Mutating a nanobody against a glutaredoxin domain

The surface covered by this nanobody lay on a glutaredoxin domain-containing protein from Spizellomycetales, where two helices, both with exposed glutamates, met a turn and its adjoining strand. Every structure and every effect on binding described here was computed, and none was measured.

Target sequence: MAKPDNVVCEDGVCHIDFSKNKKAAASSSSQSDVSKQVEDAIAKHKVLIYSKTYCPYCDKAKALLKSKNVNYEIIELDTVKDGEKMHAHLKELSGQTTVPNIYINGKHIGGCSDLIELDQSGELDKLLQ

Starting nanobody: EVQLVESGGGLVQPGGSLRLSCAASGRYSSILTMGWFRQAPGKGRELVASILTMGTRTYYPDSVEGRFTISRDNAKRMVYLQMNSLRAEDTAVYYCAAGTSIRPDAPWDYWGQGTQVTVSS

Co-folded model of the target and the binder:
Amino acid sequence: MAKPDNVVCEDGVCHIDFSKNKKAAASSSSQSDVSKQVEDAIAKHKVLIYSKTYCPYCDKAKALLKSKNVNYEIIELDTVKDGEKMHAHLKELSGQTTVPNIYINGKHIGGCSDLIELDQSGELDKLLQ
Amino acid sequence: EVQLVESGGGLVQPGGSLRLSCAASGRYSSILTMGWFRQAPGKGRELVASILTMGTRTYYPDSVEGRFTISRDNAKRMVYLQMNSLRAEDTAVYYCAAGTSIRPDAPWDYWGQGTQVTVSS
Repeated sequence: MAKPDNVVCEDGVCHIDFSKNKKAAASSSSQSDVSKQVEDAIAKHKVLIYSKTYCPYCDKAKALLKSKNVNYEIIELDTVKDGEKMHAHLKELSGQTTVPNIYINGKHIGGCSDLIELDQSGELDKLLQ
Repeated sequence: EVQLVESGGGLVQPGGSLRLSCAASGRYSSILTMGWFRQAPGKGRELVASILTMGTRTYYPDSVEGRFTISRDNAKRMVYLQMNSLRAEDTAVYYCAAGTSIRPDAPWDYWGQGTQVTVSS
């Protein structure tokens, strides 16, 4: 899995897909491997949303970020390989059990309401610069 | 809100070892990263080690890789820097720092007062 593309982008919306390449071993990745993937993704991407596909607050956060004309990365915990282990590590790392769980510049922003508050104060635009 | 207090500095001969400690108190829950910086006379501050408080990542620049080891004890809210094979150029004031970003190149939010390390024959 050497190719640099675990990110799938359409119309300025990017998703990180950890299930890339068929078949590989149907592996149960260890928790430590998954924890490293989570930490690397948070460090690597300027804006990262951990999300679930059916979550209304996740949709609201995505719409807000889309309105800012920035590329943001999405990991859909309900569809990706090892999503439950990722979620467990996010709880340990951030203290937040809910989605959306948002990171900007490696910093834990919080959920949808936290993002909206940052936007209303003008601080979100500064972070996204 | 977070206070950091360093200890363990001192005078040591070249080739020697020293272990620095950093005690953290206050509102620790927002801290994602702890690290050690050093500043030699007339130079800027340099990151020499960092570690996540609840994760797996560490970082070392080439100048100390293999010689310095950062570790943590979360129950005691302590971070340590084991410095081995010390050289004269390691002489500096060493600062403990804490940050709210997982990235070591992001600005660091809290700083200790520093502890002097002197490597001299």

Residues are numbered sequentially along each chain, not by an antibody scheme. At the start, the binder's CDR2 rested on target Glu39, Glu92 and Leu93, while its CDR3 reached from Glu39, Ile42 and Ala43 to the Asn105–Gly106 turn and Lys107. Each mutant was made from, and compared with, the best design so far, called the baseline.

1. Thr56Ser changed a CDR2 residue that hydrogen-bonded to target Glu39 through both backbone and side chain. The mutant showed a loss in predicted affinity and was set aside. It had no reliable docked position, and since serine keeps the hydroxyl, the contacts offered no clear explanation.

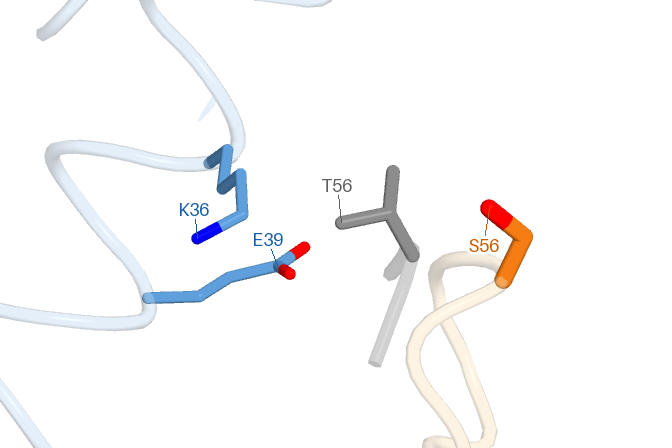
Thr56Ser near target Lys36 and Glu39, with the old side chain gray, the new one orange and target residues blue. Dashes in these pictures mark polar contacts in a single prediction; a bond that most other predictions lack is treated as absent in the text.

2. Thr53Asn replaced a CDR2 threonine that made no steady contact with the target. This mutant outperformed the baseline in predicted binding and took its place. Asn53 lay against target Leu93 and hydrogen-bonded to its backbone, probably because the amide reached farther than the hydroxyl had. Binder Arg57 also traded packing on target Glu39 for a salt bridge, while binder Thr56 lost its backbone bond to that glutamate.

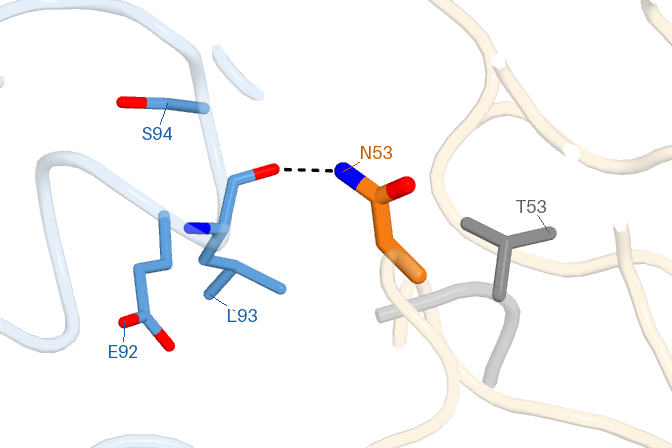
Thr53Asn beside target Glu92, Leu93 and Ser94.

3. Tyr28Thr, Asn53Thr and Met54Phe came together. Tyr28 in CDR1 had no regular partner, Asn53 bonded to target Leu93, and Met54 leaned on target Glu92. Bearing these mutations, the binder was predicted to bind far less strongly. Its placement became uncertain. Undoing the asparagine or adding a rigid ring at 54 could each have hurt, but their effects could not be separated.

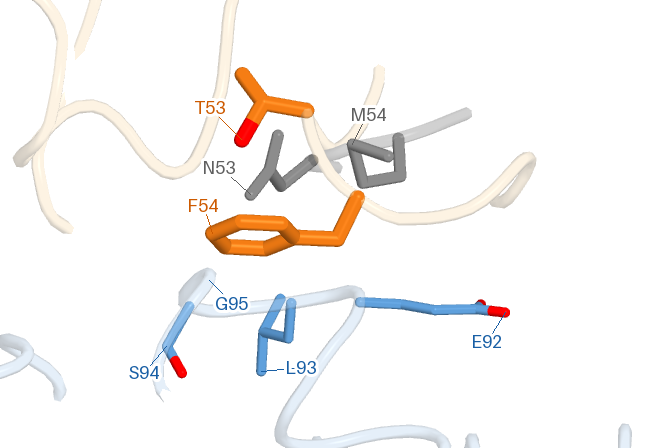
Met54Phe and Asn53Thr laid onto the earlier pose, near target Glu92, Leu93, Ser94 and Gly95.

4. Ser101Tyr altered a CDR3 serine that hydrogen-bonded to the backbone of target Asn105 and touched Lys107. The mutation greatly weakened predicted binding, so the serine stayed. No convincing complex emerged. In this background, the ring apparently could not make up for the small residue's bond to the turn.

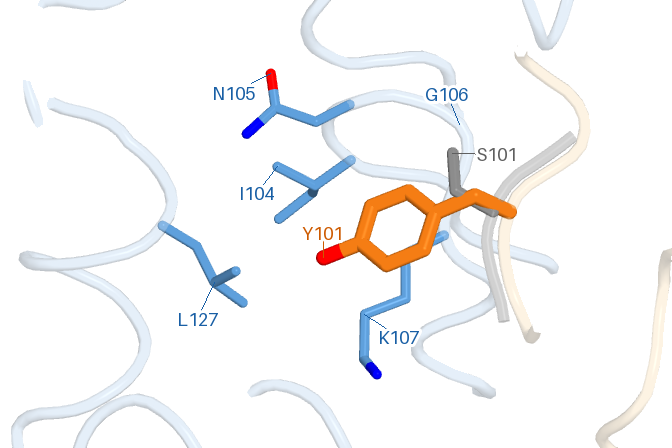
Ser101Tyr near target Asn105, Gly106, Lys107 and Leu127.

5. Met54Ala shortened the CDR2 side chain resting on target Glu92. The change was computed to be strongly stabilizing for binding, and it entered the baseline. Ala54 touched both Glu92 and Leu93, and binder Arg57 gained a hydrogen bond to the backbone of target Lys36. A lone methyl probably let the loop settle more closely against the helices.

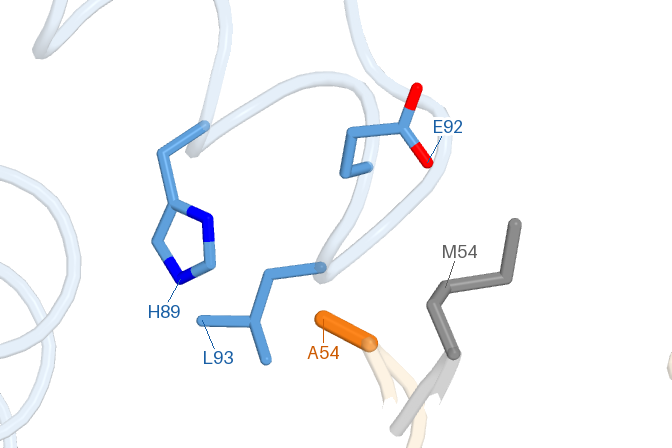
Met54Ala facing target His89, Glu92 and Leu93.

6. Ser30Pro, Leu52Gln and Arg103Tyr altered all three CDRs. Ser30 had no steady contact, Leu52 lay on target Glu39, and Arg103 bonded to the backbone of target Ala43 and His45 while touching Ala43 and Asn105. The mutant suffered a large loss in predicted affinity. It could not be placed reliably, and a stiffened CDR1, a more polar residue at 52 and the missing arginine bonds were all possible causes.

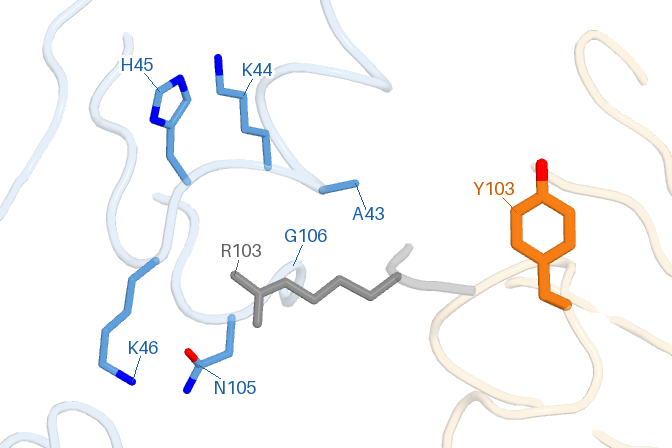
Arg103Tyr laid onto the earlier pose, near target Ala43, His45 and Asn105.

7. Ser101His again replaced the CDR3 serine that bonded to target Asn105 and touched Lys107. This mutant fell far short of the baseline in predicted binding. The model found no dependable arrangement, suggesting that a ring introduced here on its own was a poor exchange for the serine.

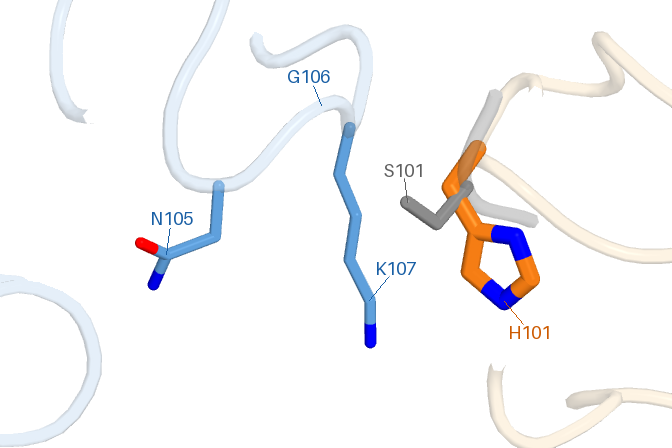
Ser101His beside target Asn105, Gly106 and Lys107.

8. Ser29Lys, Thr56Lys and Ser101Tyr were combined. Ser29 in CDR1 had no steady partner, Thr56 touched and hydrogen-bonded to target Glu39, and Ser101 held its contacts with target Asn105 and Lys107. With all three, the binder was predicted to bind far more strongly, and it became the baseline. Lys29 formed a salt bridge with target Asp114, Tyr101 lay across target Asn105, Gly106 and Lys107, and Lys56 had no lasting contact. Elsewhere in CDR1, Ser30 gained a hydrogen bond and packing with target His108, and Leu32 met target Ser94. Binder Arg57 let go of target Lys36, and binder Arg103 lost its bond to the Ala43 backbone. No single mutation could be credited. Tyrosine had fared badly alone, so its fit presumably depended on the two lysines, the intervening Met54Ala, or both.

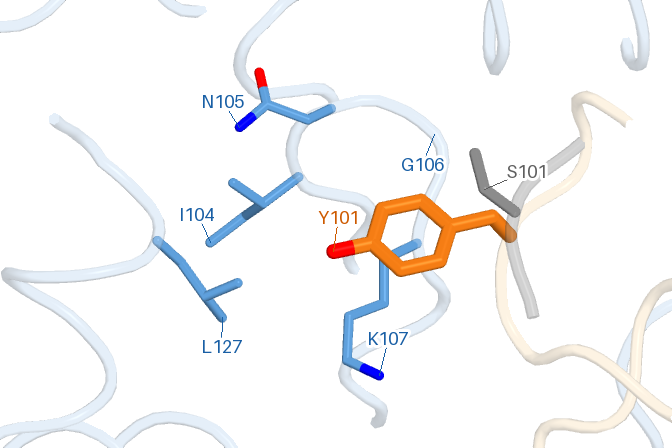
Ser101Tyr near target Ile104, Asn105, Gly106 and Lys107.

9. Arg103Leu replaced the CDR3 arginine, which now touched target Ala43 and bonded to the Asn105 backbone. Predicted binding was left about as it was, and the arginine was retained. Leu103 kept the Ala43 contact without the hydrogen bond, and binder Arg57 added packing on target Glu39. An aliphatic side chain seemed sufficient at 103 in this baseline.

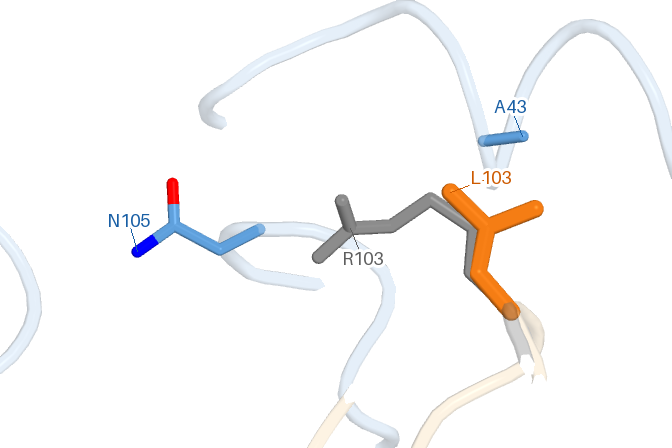
Arg103Leu beside target Ala43 and Asn105.

10. Ser30His changed a CDR1 residue that touched and hydrogen-bonded to target His108 and shared a backbone bond with target Ser94. The mutation was computed to be roughly neutral for binding and was not carried forward. His30 preserved both His108 contacts but lacked the Ser94 bond, while binder Arg57 again packed against target Glu39. Either polar side chain apparently served as a partner for His108.

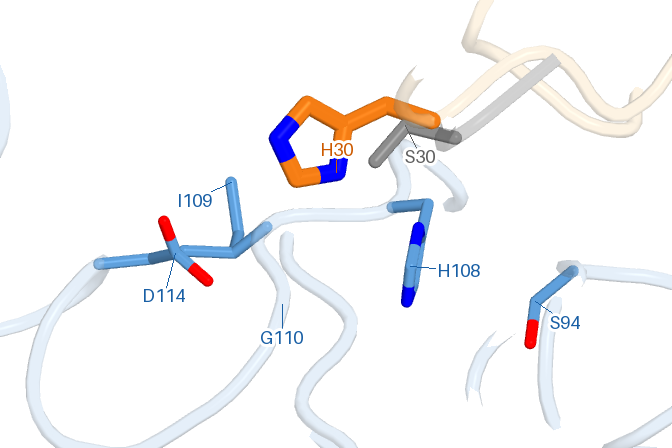
Ser30His near target Ser94, His108 and Asp114.

11. Asn53Tyr enlarged a CDR2 residue that by now only grazed target Glu92 and Leu93. Predicted affinity dropped sharply relative to the baseline. The mutant had no well-defined position on the target. A lightly touching residue need not have space around it, and the ring may have crowded the helix or distorted the loop.

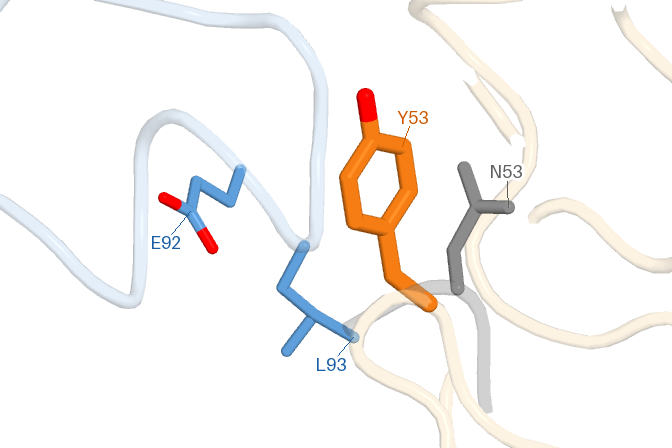
Asn53Tyr laid onto the earlier pose, beside target Glu92 and Leu93.

12. Lys29Ser, Ala54Thr and Arg57Ser were made together. Lys29 paired with target Asp114, Ala54 sat on target Glu92 and Leu93, and Arg57 formed salt bridges with target Glu39 and Asp40. The mutant badly underperformed the baseline in predicted binding. No trustworthy complex was obtained. Removing two positive charges that faced acidic residues was a plausible cause, though branching at 54 could also have contributed.

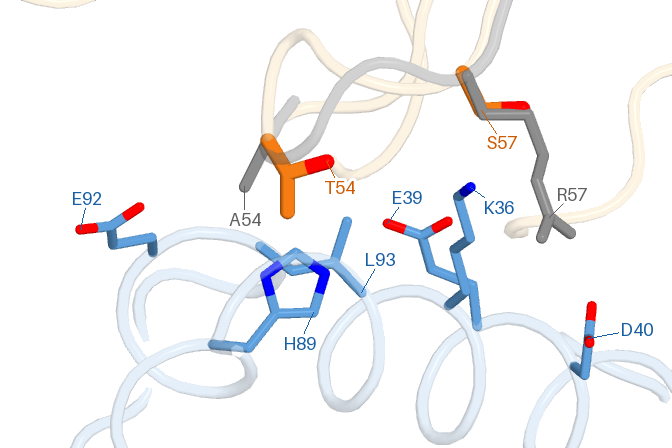
Ala54Thr and Arg57Ser laid onto the earlier pose, near target Glu39, Asp40, Glu92 and Leu93.

13. Asn53Ser, Ala54Phe and Tyr101Arg changed two CDR2 residues beside target Glu92 and Leu93, along with the CDR3 ring covering target Asn105 to Lys107. So altered, the binder was predicted to bind much less strongly. Its docking was unresolved. Phenylalanine may have been too large, and arginine may have been repelled by Lys107, but none of the three was tested alone.

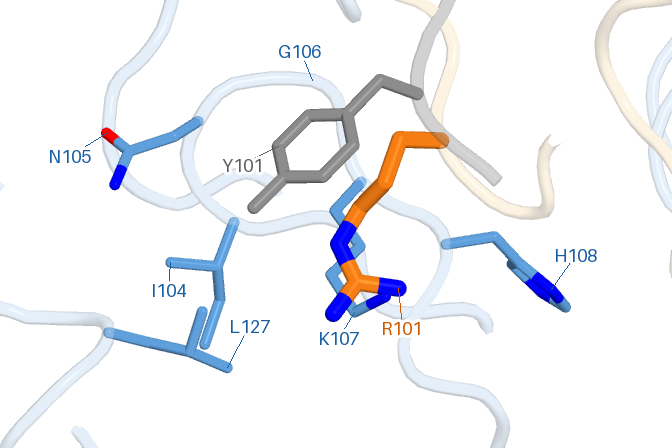
Tyr101Arg laid onto the earlier pose, near target Asn105, Gly106, Lys107 and His108.

14. Ala54His put a ring in place of the CDR2 methyl touching target Glu92 and Leu93. This weakened predicted binding, and the alanine stayed. The binder shifted, with His54 hydrogen-bonding to target Glu39 instead. Binder Asn53 regained its bond to the Leu93 backbone, but binder Ser30 lost its bond to target His108. As with methionine, the larger side chain seemed to prevent the best seating.

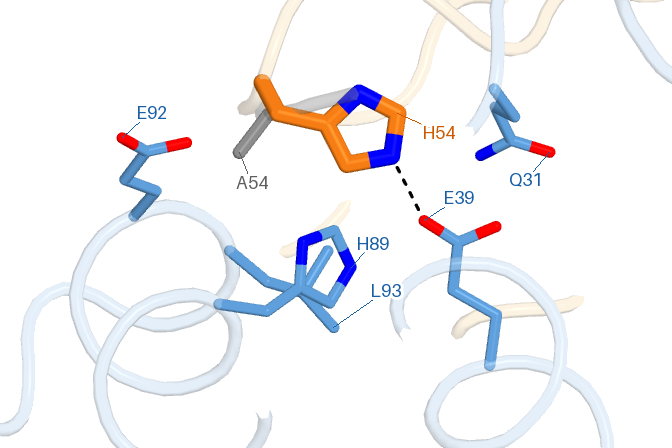
Ala54His with the old binder laid onto the new pose, near target Glu39, His89, Glu92 and Leu93.

15. Gly55Thr added a side chain where CDR2 just brushed target Glu39 and His89. The change was computed to be strongly destabilizing for binding. Thr55 touched and hydrogen-bonded to Glu39, but binder Leu32 lost contact with target Tyr103. Those contacts hardly explained so large a drop, and the loop may have needed a backbone shape that favors glycine.

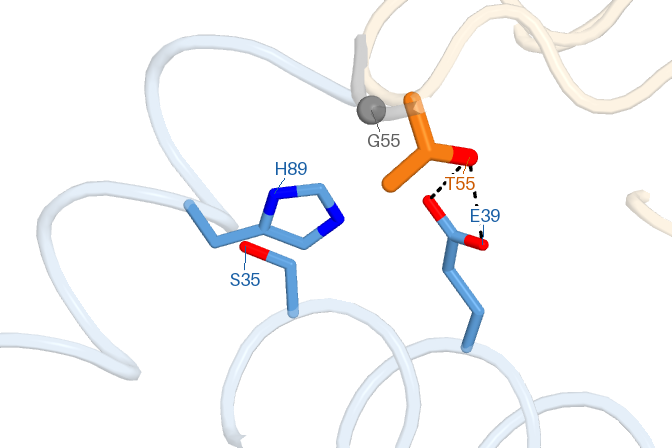
Gly55Thr near target Ser35, Glu39 and His89.

The best design was the eighth mutant, carrying Ser29Lys, Thr53Asn, Met54Ala, Thr56Lys and Ser101Tyr. Its interface was modelled with confidence, and its predicted binding was far better than at the start.

Final nanobody: EVQLVESGGGLVQPGGSLRLSCAASGRYKSILTMGWFRQAPGKGRELVASILNAGKRTYYPDSVEGRFTISRDNAKRMVYLQMNSLRAEDTAVYYCAAGTYIRPDAPWDYWGQGTQVTVSS

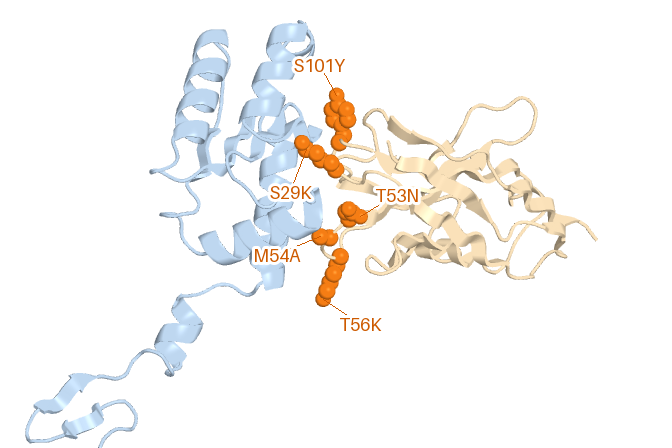
The whole final complex, with the target pale blue, the binder pale orange and side chains that differ from the start as orange spheres.

The predictions favored a binder that met the target's acidic residues with positive charges, Lys29 against Asp114 and Arg57 against Glu39 and Asp40, although neither was tested alone. They favored a compact CDR2 against the helices, with asparagine at 53, alanine at 54 and glycine at 55. Position 30 accepted serine or histidine as a hydrogen-bonding partner for target His108, and position 103 accepted arginine or leucine against target Ala43. Tyrosine at 101 suited the turn, but only in the company of other mutations.

Three binder residues that were never varied also carried the modelled interface. Leu32 supplied nonpolar packing on target Leu93, Ser94, Tyr103 and His108. Thr100 hydrogen-bonded to target Lys107 and the His108 backbone, and Ile102 lay on target Glu39, Ile42 and Ala43 while pairing its backbone with Gly106. The predictions argued against bulky residues at 53 and 54, and against enlarging 54 or 55 even when that brought a new hydrogen bond to Glu39.